Mutating a minibinder against a nitrite reductase small subunit

An isoleucine on a strand of the target stands out at this site: the starting minibinder pairs with its backbone and gathers around its side chain. The target is the small subunit of assimilatory nitrite reductase [NAD(P)H] from Bacillales.

Target: MERTLSRVLIGNYSELPERLGKTVIIGDKEIAVFKLANGKIRAIENRCPHKGGVLAEGMVSGEHIFCPMHNWKINVNNGQAQAPDEGCVGTYQVEVKNNSVYVLV

Starting binder: GEEDPRFFGKRVFLIAIRYKKEQYFLEVEVPKNPEDADEKDIENEIRKKVKKQFNLSEEEIDEIVEQILENIKRFYKRRRRQ

In silico complex, binder last:
């Protein structure tokens, strides 16, 4: 039995701290979820494209995250590493409804 | 804040498990350093949390705990010595 798309509850919007990422595991997917200073929620693959650093544990600044291993700067809106670093991570859609945060996987 | 498990050398996972067409969502803490991780201790804590949080049979608890442990193990396996 398969589902082609799942809307997975990951927590309450009001309980997510700003600028502190959360490591979310849904099946075989490992996702970093951030609440930015502007209140928006972003979800990206949690493994840094360089050496697999835990992006959710990195420093958040504006709309970027700095990987804690080697400070690759990743844009959380599009998953792109900032030059001169090369690479990207996937992004996931996020829905916020009635103080619930969902990730579409 | 200061009582965040991550201040005390813990790594926190938000885990969504699908078991028999139902979704189970919980927060799990493990030691940050794999060298400090005793798999049986981690399993015992997870089992305790699953039992407390969900009204499930022992068999269902066993299956869900096994899936959670596999997810955590995969997390560390994917990050090899880097």
């Amino acid at each position: 039995m398969e589902r082609t798309l799942s809307r997975v509850l990951i927590g309450n919007y009001s309980e997510l701290p700003e600028r502190l990422g959360k490591t979310v595991i849904i099946g075989d997917k490992e996702i970093a979820v951030f609440k930015l200073a502007n209140g928006k929620i972003r979800a990206i693959e949690n493994r840094c494209p360089h050496k697999g650093g835990v992006l959710a544990e990195g420093m958040v600044s504006g709309e970027h995250i700095f990987c804690p291993m080697h400070n690759w700067k990743i844009n959380v809106n599009n998953g792109q590493a900032q030059a001169p670093d090369e690479g990207c991570v996937g992004t996931y859609q996020v829905e916020v409804k009635n103080n619930s945060v969902y990730v579409l996987v | 804040g200061e009582e965040d498990p991550r201040f005390f050398g813990k790594r926190v996972f938000l885990i969504a498990i699908r078991y028999k067409k139902e979704q189970y969502f919980l927060e799990v803490e493990v030691p940050k350093n794999p060298e400090d991780a005793d798999e049986k201790d981690i399993e015992n804590e997870i089992r305790k949390k699953v039992k407390k949080q969900f009204n499930l049979s022992e068999e269902e608890i066993d299956e869900i705990v096994e899936q959670i442990l596999e997810n955590i193990k995969r997390f560390y396996k994917r990050r090899r010595r880097q």

That isoleucine is target I25, met by the first strand and second helix of the 82-residue binder. All structures and binding effects here are computed, and none is measured at the bench. Each round mutates the reference, the best binder so far, which is replaced only by a predicted improvement.

Round 1 is R11N/F75I. In the binder's first strand, R11 forms a salt bridge with target E57; in its second helix, F75 rests against target E30 and V54. The predicted outcome for engagement of the target is a large loss. No reliable pose emerges, so I can only infer that the charge, the ring or both help seat the binder.

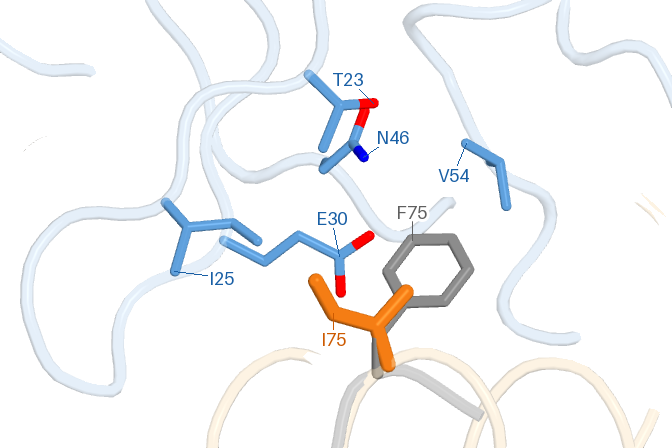
F75I near target T23, I25, E30 and V54, with the old side chain gray, the new one orange and target residues blue. Dashes in these pictures mark polar contacts in a single prediction; the text goes by what most predictions agree on, which may be fewer bonds.

Round 2 is I15M/K21V. Binder I15 lies against target I25, while loop residue K21 has no lasting contact. My guess from the modelling is that the pair greatly weakens binding. The binder's placement becomes uncertain. Flexible methionine may support the strand less well than branched isoleucine, though K21V could also contribute.

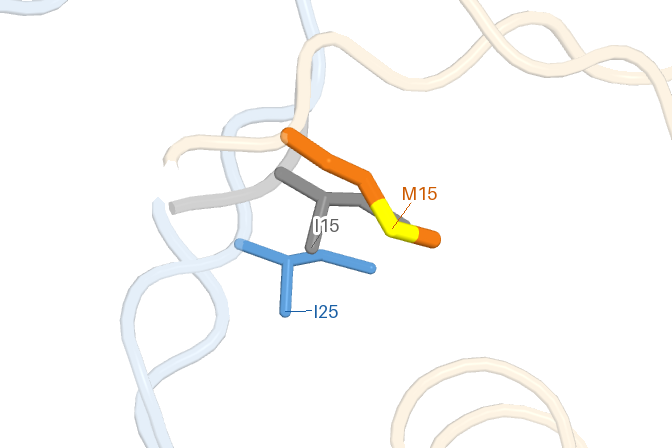
I15M beside target I25.

Round 3 makes N71Q/F75M in the second helix, where N71 touches target I25 and F75 meets target E30 and V54. The predicted interaction with this variant suffers badly. There is no trustworthy pose to inspect, but more flexible side chains may hold the helix against the target less well.

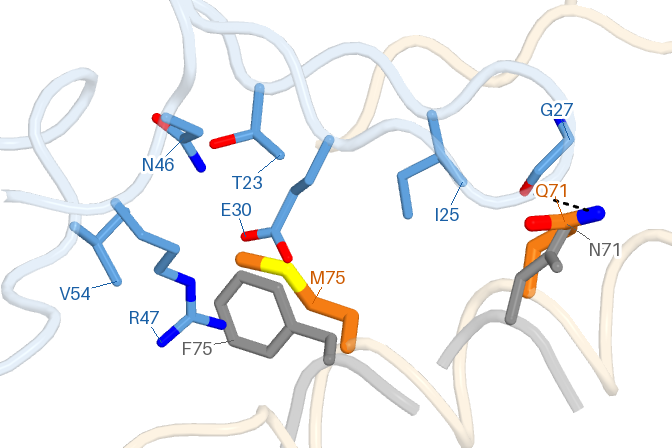
F75M and N71Q with target I25, E30, R47 and V54.

Round 4, R6I/R78S, replaces loop arginines. R6 hydrogen-bonds to the backbone of target G21, and R78 to that of target D28 while leaning on the like-charged target R47. This binder is predicted to underperform the reference. I6 makes no stable contact, and S78 has a backbone hydrogen bond to target R47. New contacts from binder D4 and P5 around target M69 and H70 apparently do not compensate.

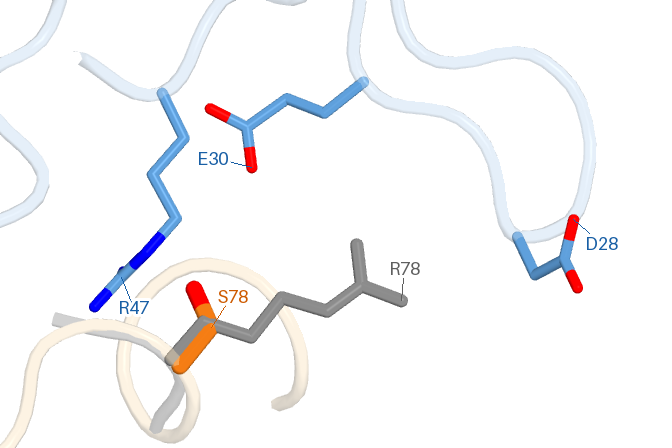
R78S with target D28, E30 and R47.

Round 5 is R11Y/N71S/R78F, at positions touching target E57, I25 and the D28 and R47 pair, respectively. With the reference as the baseline, it sharply lowers predicted affinity. The pose shifts: Y11 meets target E57 without a salt bridge, S71 only grazes target I25 and G27, and F78 finds no lasting partner. Losing several polar anchors together probably lets the binder slide.

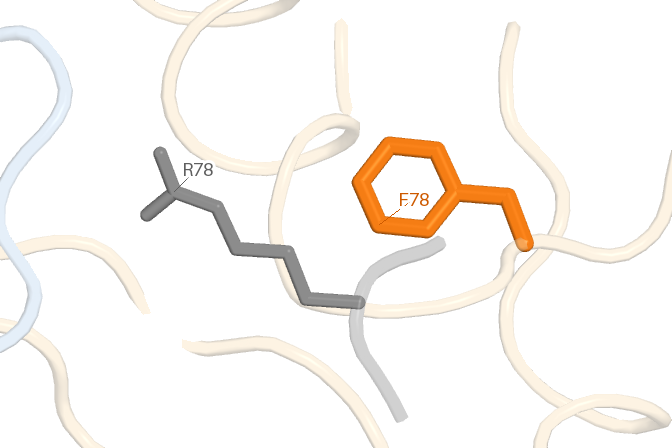
R78F, with the old binder laid onto the new pose and no target residue near enough to draw.

Round 6 is L14M/R79E. Binder L14 pairs with the backbone of target T23 and I25 and touches target K22 and V24. Loop residue R79 forms a salt bridge with target E30 and contacts target G52 and V54. The computed outcome is a loss. M14 keeps leucine's contacts, whereas E79 loses arginine's and sits near target E57, making charge reversal the likelier cause.

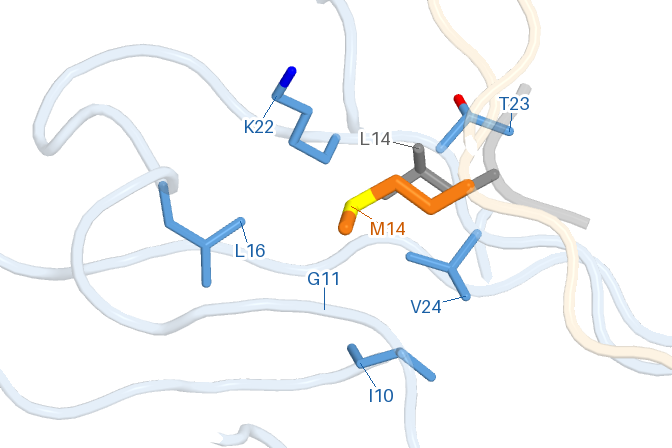
L14M among target I10, K22, T23 and V24.

Round 7 is V12L/K21F/F25N. Binder V12 grazes target T23, K21 has no regular partner, and F25, in the second strand, covers target I10. I expect from the model that binding weakens. L12 and F21 add no contacts, and N25 trades the packing for a hydrogen bond to the backbone of target L9. That may be a poor exchange, though binder R79 also loses its salt bridge.

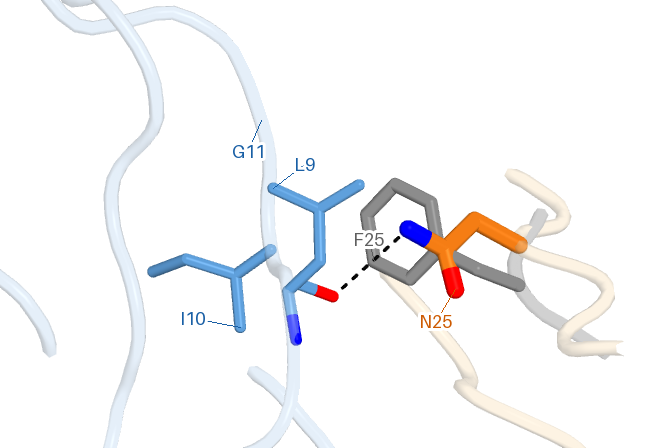
F25N beside target L9, I10 and G11.

Round 8 is F13L/K21R. In the first strand, F13 lies across target T23 and I25; binder K21 is outside the interface. The predicted interaction is essentially unaffected, so the starting design remains the reference. L13 reaches the same partners and R21 gains none, suggesting that this patch does not require an aromatic ring.

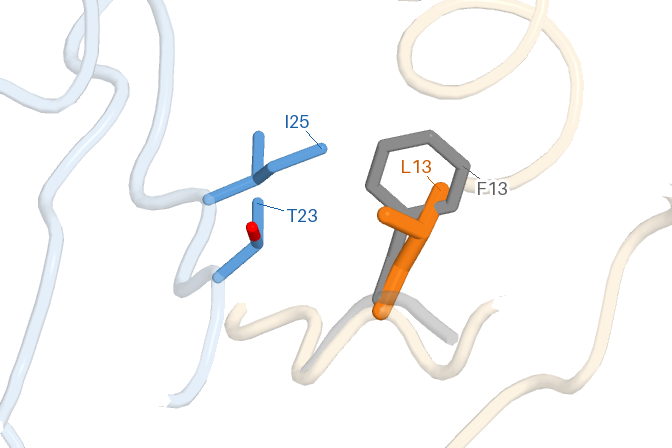
F13L against target T23 and I25.

Round 9 is A16R/R78N. Binder A16 pairs with the backbone of target I25 and touches target I26, while R78 contacts target D28 and R47. In the prediction, this binder falls far short of the reference. It has no dependable pose. A long, charged arginine plausibly fits poorly beside target I26, but its effect cannot be separated from losing R78.

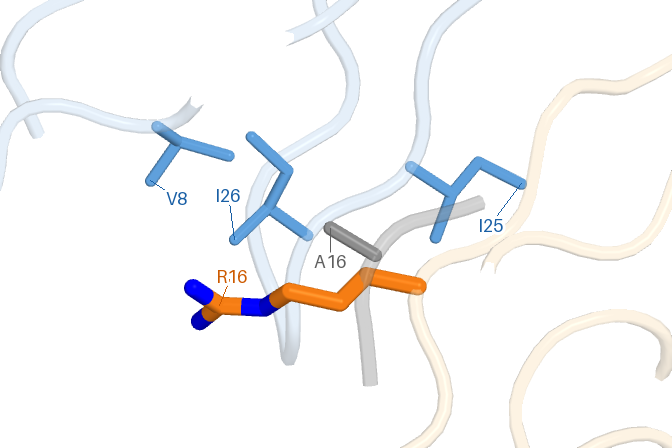
A16R near target V8, I25 and I26.

Round 10 is Y19V/F25M. First-strand Y19 has no persistent target contact, and F25 sits on target I10. Relative to the reference, the pair raises predicted affinity and is carried forward. M25 still meets target I10 and V19 stays out of contact, so the contacts do not explain the gain. Methionine may fit better, or valine may steady the strand.

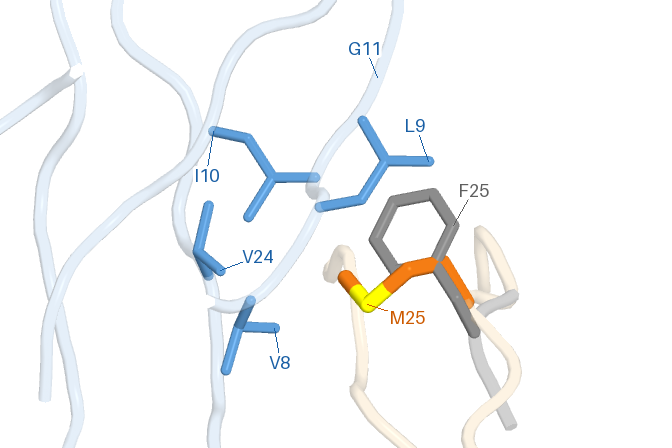
F25M with target V8, L9, I10, G11 and V24.

Round 11 is F13I/K32W. Binder F13 covers target T23 and I25, and loop residue K32 brushes target E57. The modelled outcome for engagement is a loss. I13 keeps the same partners and W32 settles on target E57, but binder R79 loses its contacts with target E30, R47 and G52. That disruption may outweigh the added packing.

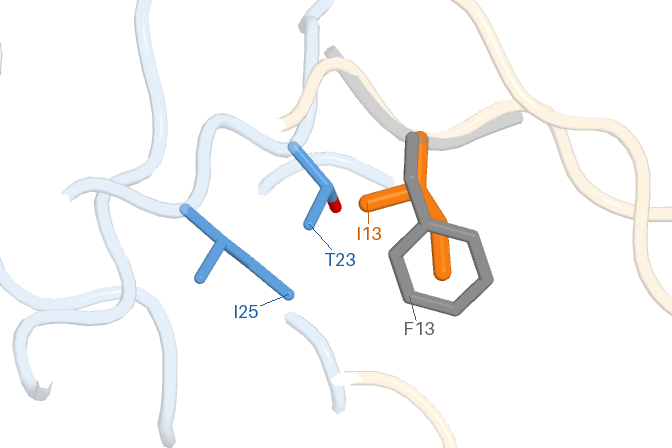
F13I against target T23 and I25.

Round 12 is F13L/F54Y/R80P. Binder F13 contacts target T23 and I25; loop residues F54 and R80 have no consistent partners. My prediction is that the set strengthens binding, and it becomes the reference. L13 keeps its position's contacts, Y54 makes none, and P80 nestles against target G52, G53 and M69. Since F13L accompanies no change in round 8, proline's compact ring is the likeliest contributor, though it is not tested alone.

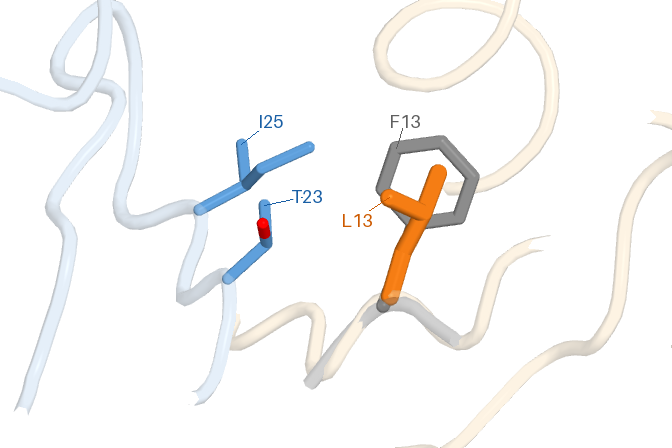
F13L with target T23 and I25.

Round 13 is A16I/Q23N. Binder A16 now only pairs with the backbone of target I25, and second-strand Q23 hydrogen-bonds to the backbone of target L9. The computed interaction benefits, and both mutations are kept. I16 preserves the pairing and reaches target V8, I10 and I26, while N23 merely skims target V8. Filling this hydrophobic patch probably outweighs the lost hydrogen bond.

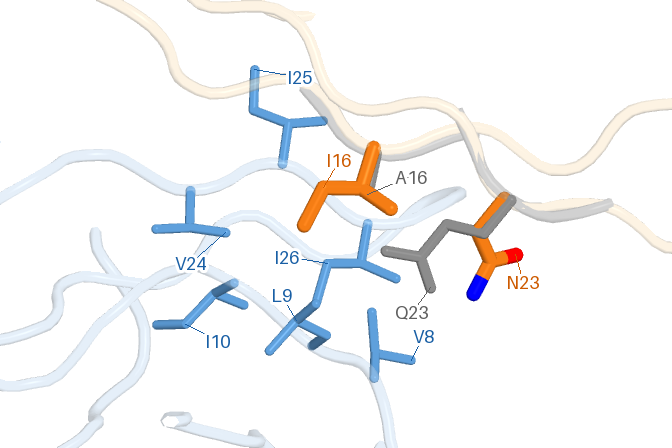
A16I and Q23N with target V8, L9, I10, I25 and I26.

Round 14, F7K/A37L, changes loop residues with no sustained target contact. This binder is predicted to roughly match the reference and is not kept. Neither new side chain engages the target, which probably explains the tolerance.

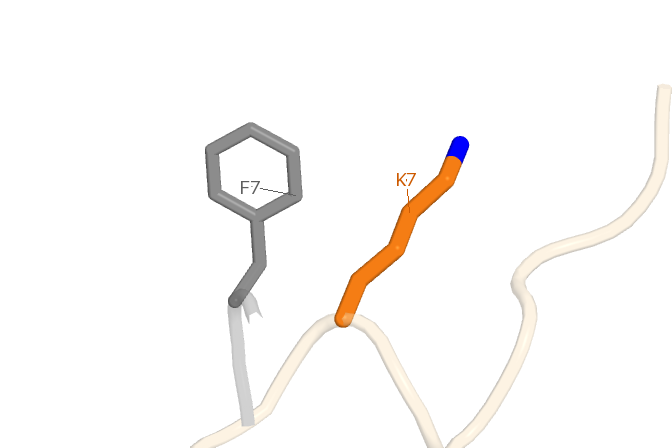
F7K, with no target residue close enough to draw.

Round 15 is E2N/K77R, in a loop and the second helix, at positions without regular target partners. Against the reference, predicted affinity stays near baseline, and the pair is set aside. Neither new residue makes contact. Binder R11 loses its packing against target E57, apparently at little cost while the salt bridge remains.

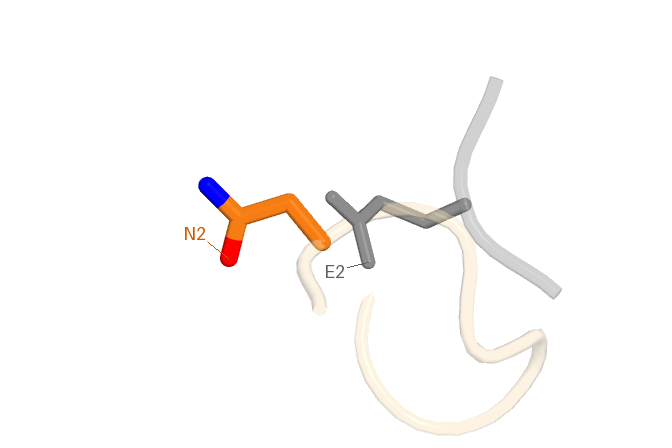
E2N, with the old binder laid onto the new pose and no target residue within drawing range.

Round 16 is L13F/R79I. Binder L13 rests on target T23 and I25, and R79 by now only brushes target R47. The predicted outcome is a loss. F13 keeps the same partners and I79 skims target R47 and V54, while binder F75 slips off target I25 and P80 off target G53. Either mutation could be disturbing how the helix and tail sit.

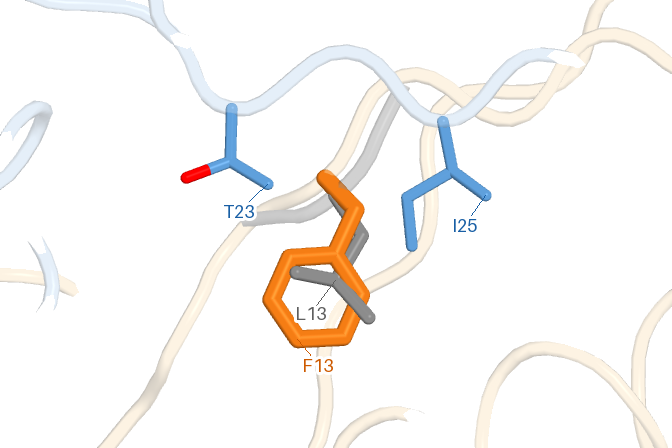
L13F against target T23 and I25.

Round 17 is I15N/R81Q. Binder I15 touches target I25; in the tail, R81 hydrogen-bonds to the backbones of target H50 and K51 and lies against the latter. My guess from the calculation is that binding is about unchanged, so the reference stands. N15 scarcely reaches target I25, but Q81 keeps the contacts with target K51. New packing of binder M25 against target L9 and G11 may offset the losses.

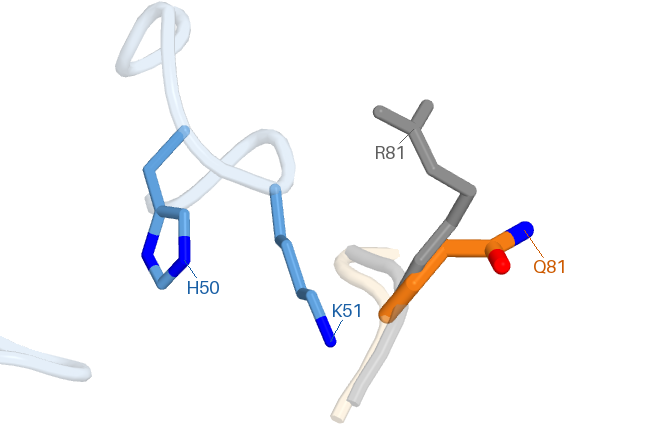
R81Q beside target H50 and K51.

Round 18 is I16L/F75Y. Binder I16 sits among target V8, I10 and I26, and F75 against target I25, E30 and R47. The predicted interaction suffers severely. The backbone hydrogen bonds survive, but L16 no longer packs against target I10, nor Y75 against target R47. These modest changes only partly explain so large a loss; altered branching, the added hydroxyl or both may spoil a close fit.

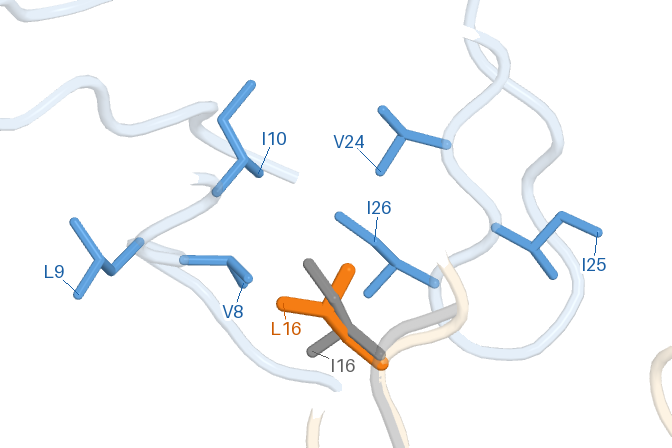
I16L among target V8, I10, I25 and I26.

The best design overall comes from round 13 and carries F13L/A16I/Y19V/Q23N/F25M/F54Y/R80P. It is predicted to bind far better than the start, with a confidently modelled interface.

Final binder: GEEDPRFFGKRVLLIIIRVKKENYMLEVEVPKNPEDADEKDIENEIRKKVKKQYNLSEEEIDEIVEQILENIKRFYKRRPRQ

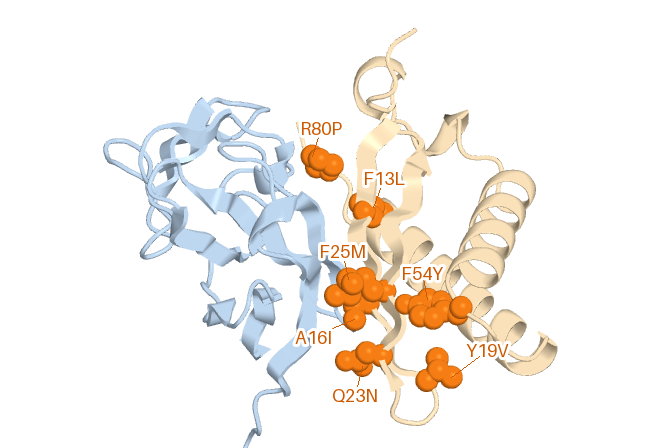
The final complex, with the target pale blue, the binder pale orange and side chains that differ from the start as orange spheres.

The predictions favor a binder strand that pairs with the backbone of target T23 and I25 through positions 14 and 16, with hydrophobic side chains on both faces. On one face, binder L14, I16 and M25 converge on target I10, with I16 also reaching target V8 and I26. On the other, binder L13 covers target T23 and I25, helped at I25 by I15 and by helix residues N71 and F75. Position 15 can accept asparagine, at least alongside R81Q.

Around this core, they favor complementary charges: binder R11 with target E57, binder E27 with target K22, and binder R78 with target E30. In the tail, a compact P80 meets target G52, G53 and M69, and the following backbone bonds to target K51.

They argue against an acid at binder position 79, asparagine at 25, arginine at 16, and replacing R11, F75 or R78, since every variant doing so fares worse. Even the conservative-looking I16L/F75Y is best avoided. Because mutations always come in groups here, each single-position preference remains an inference.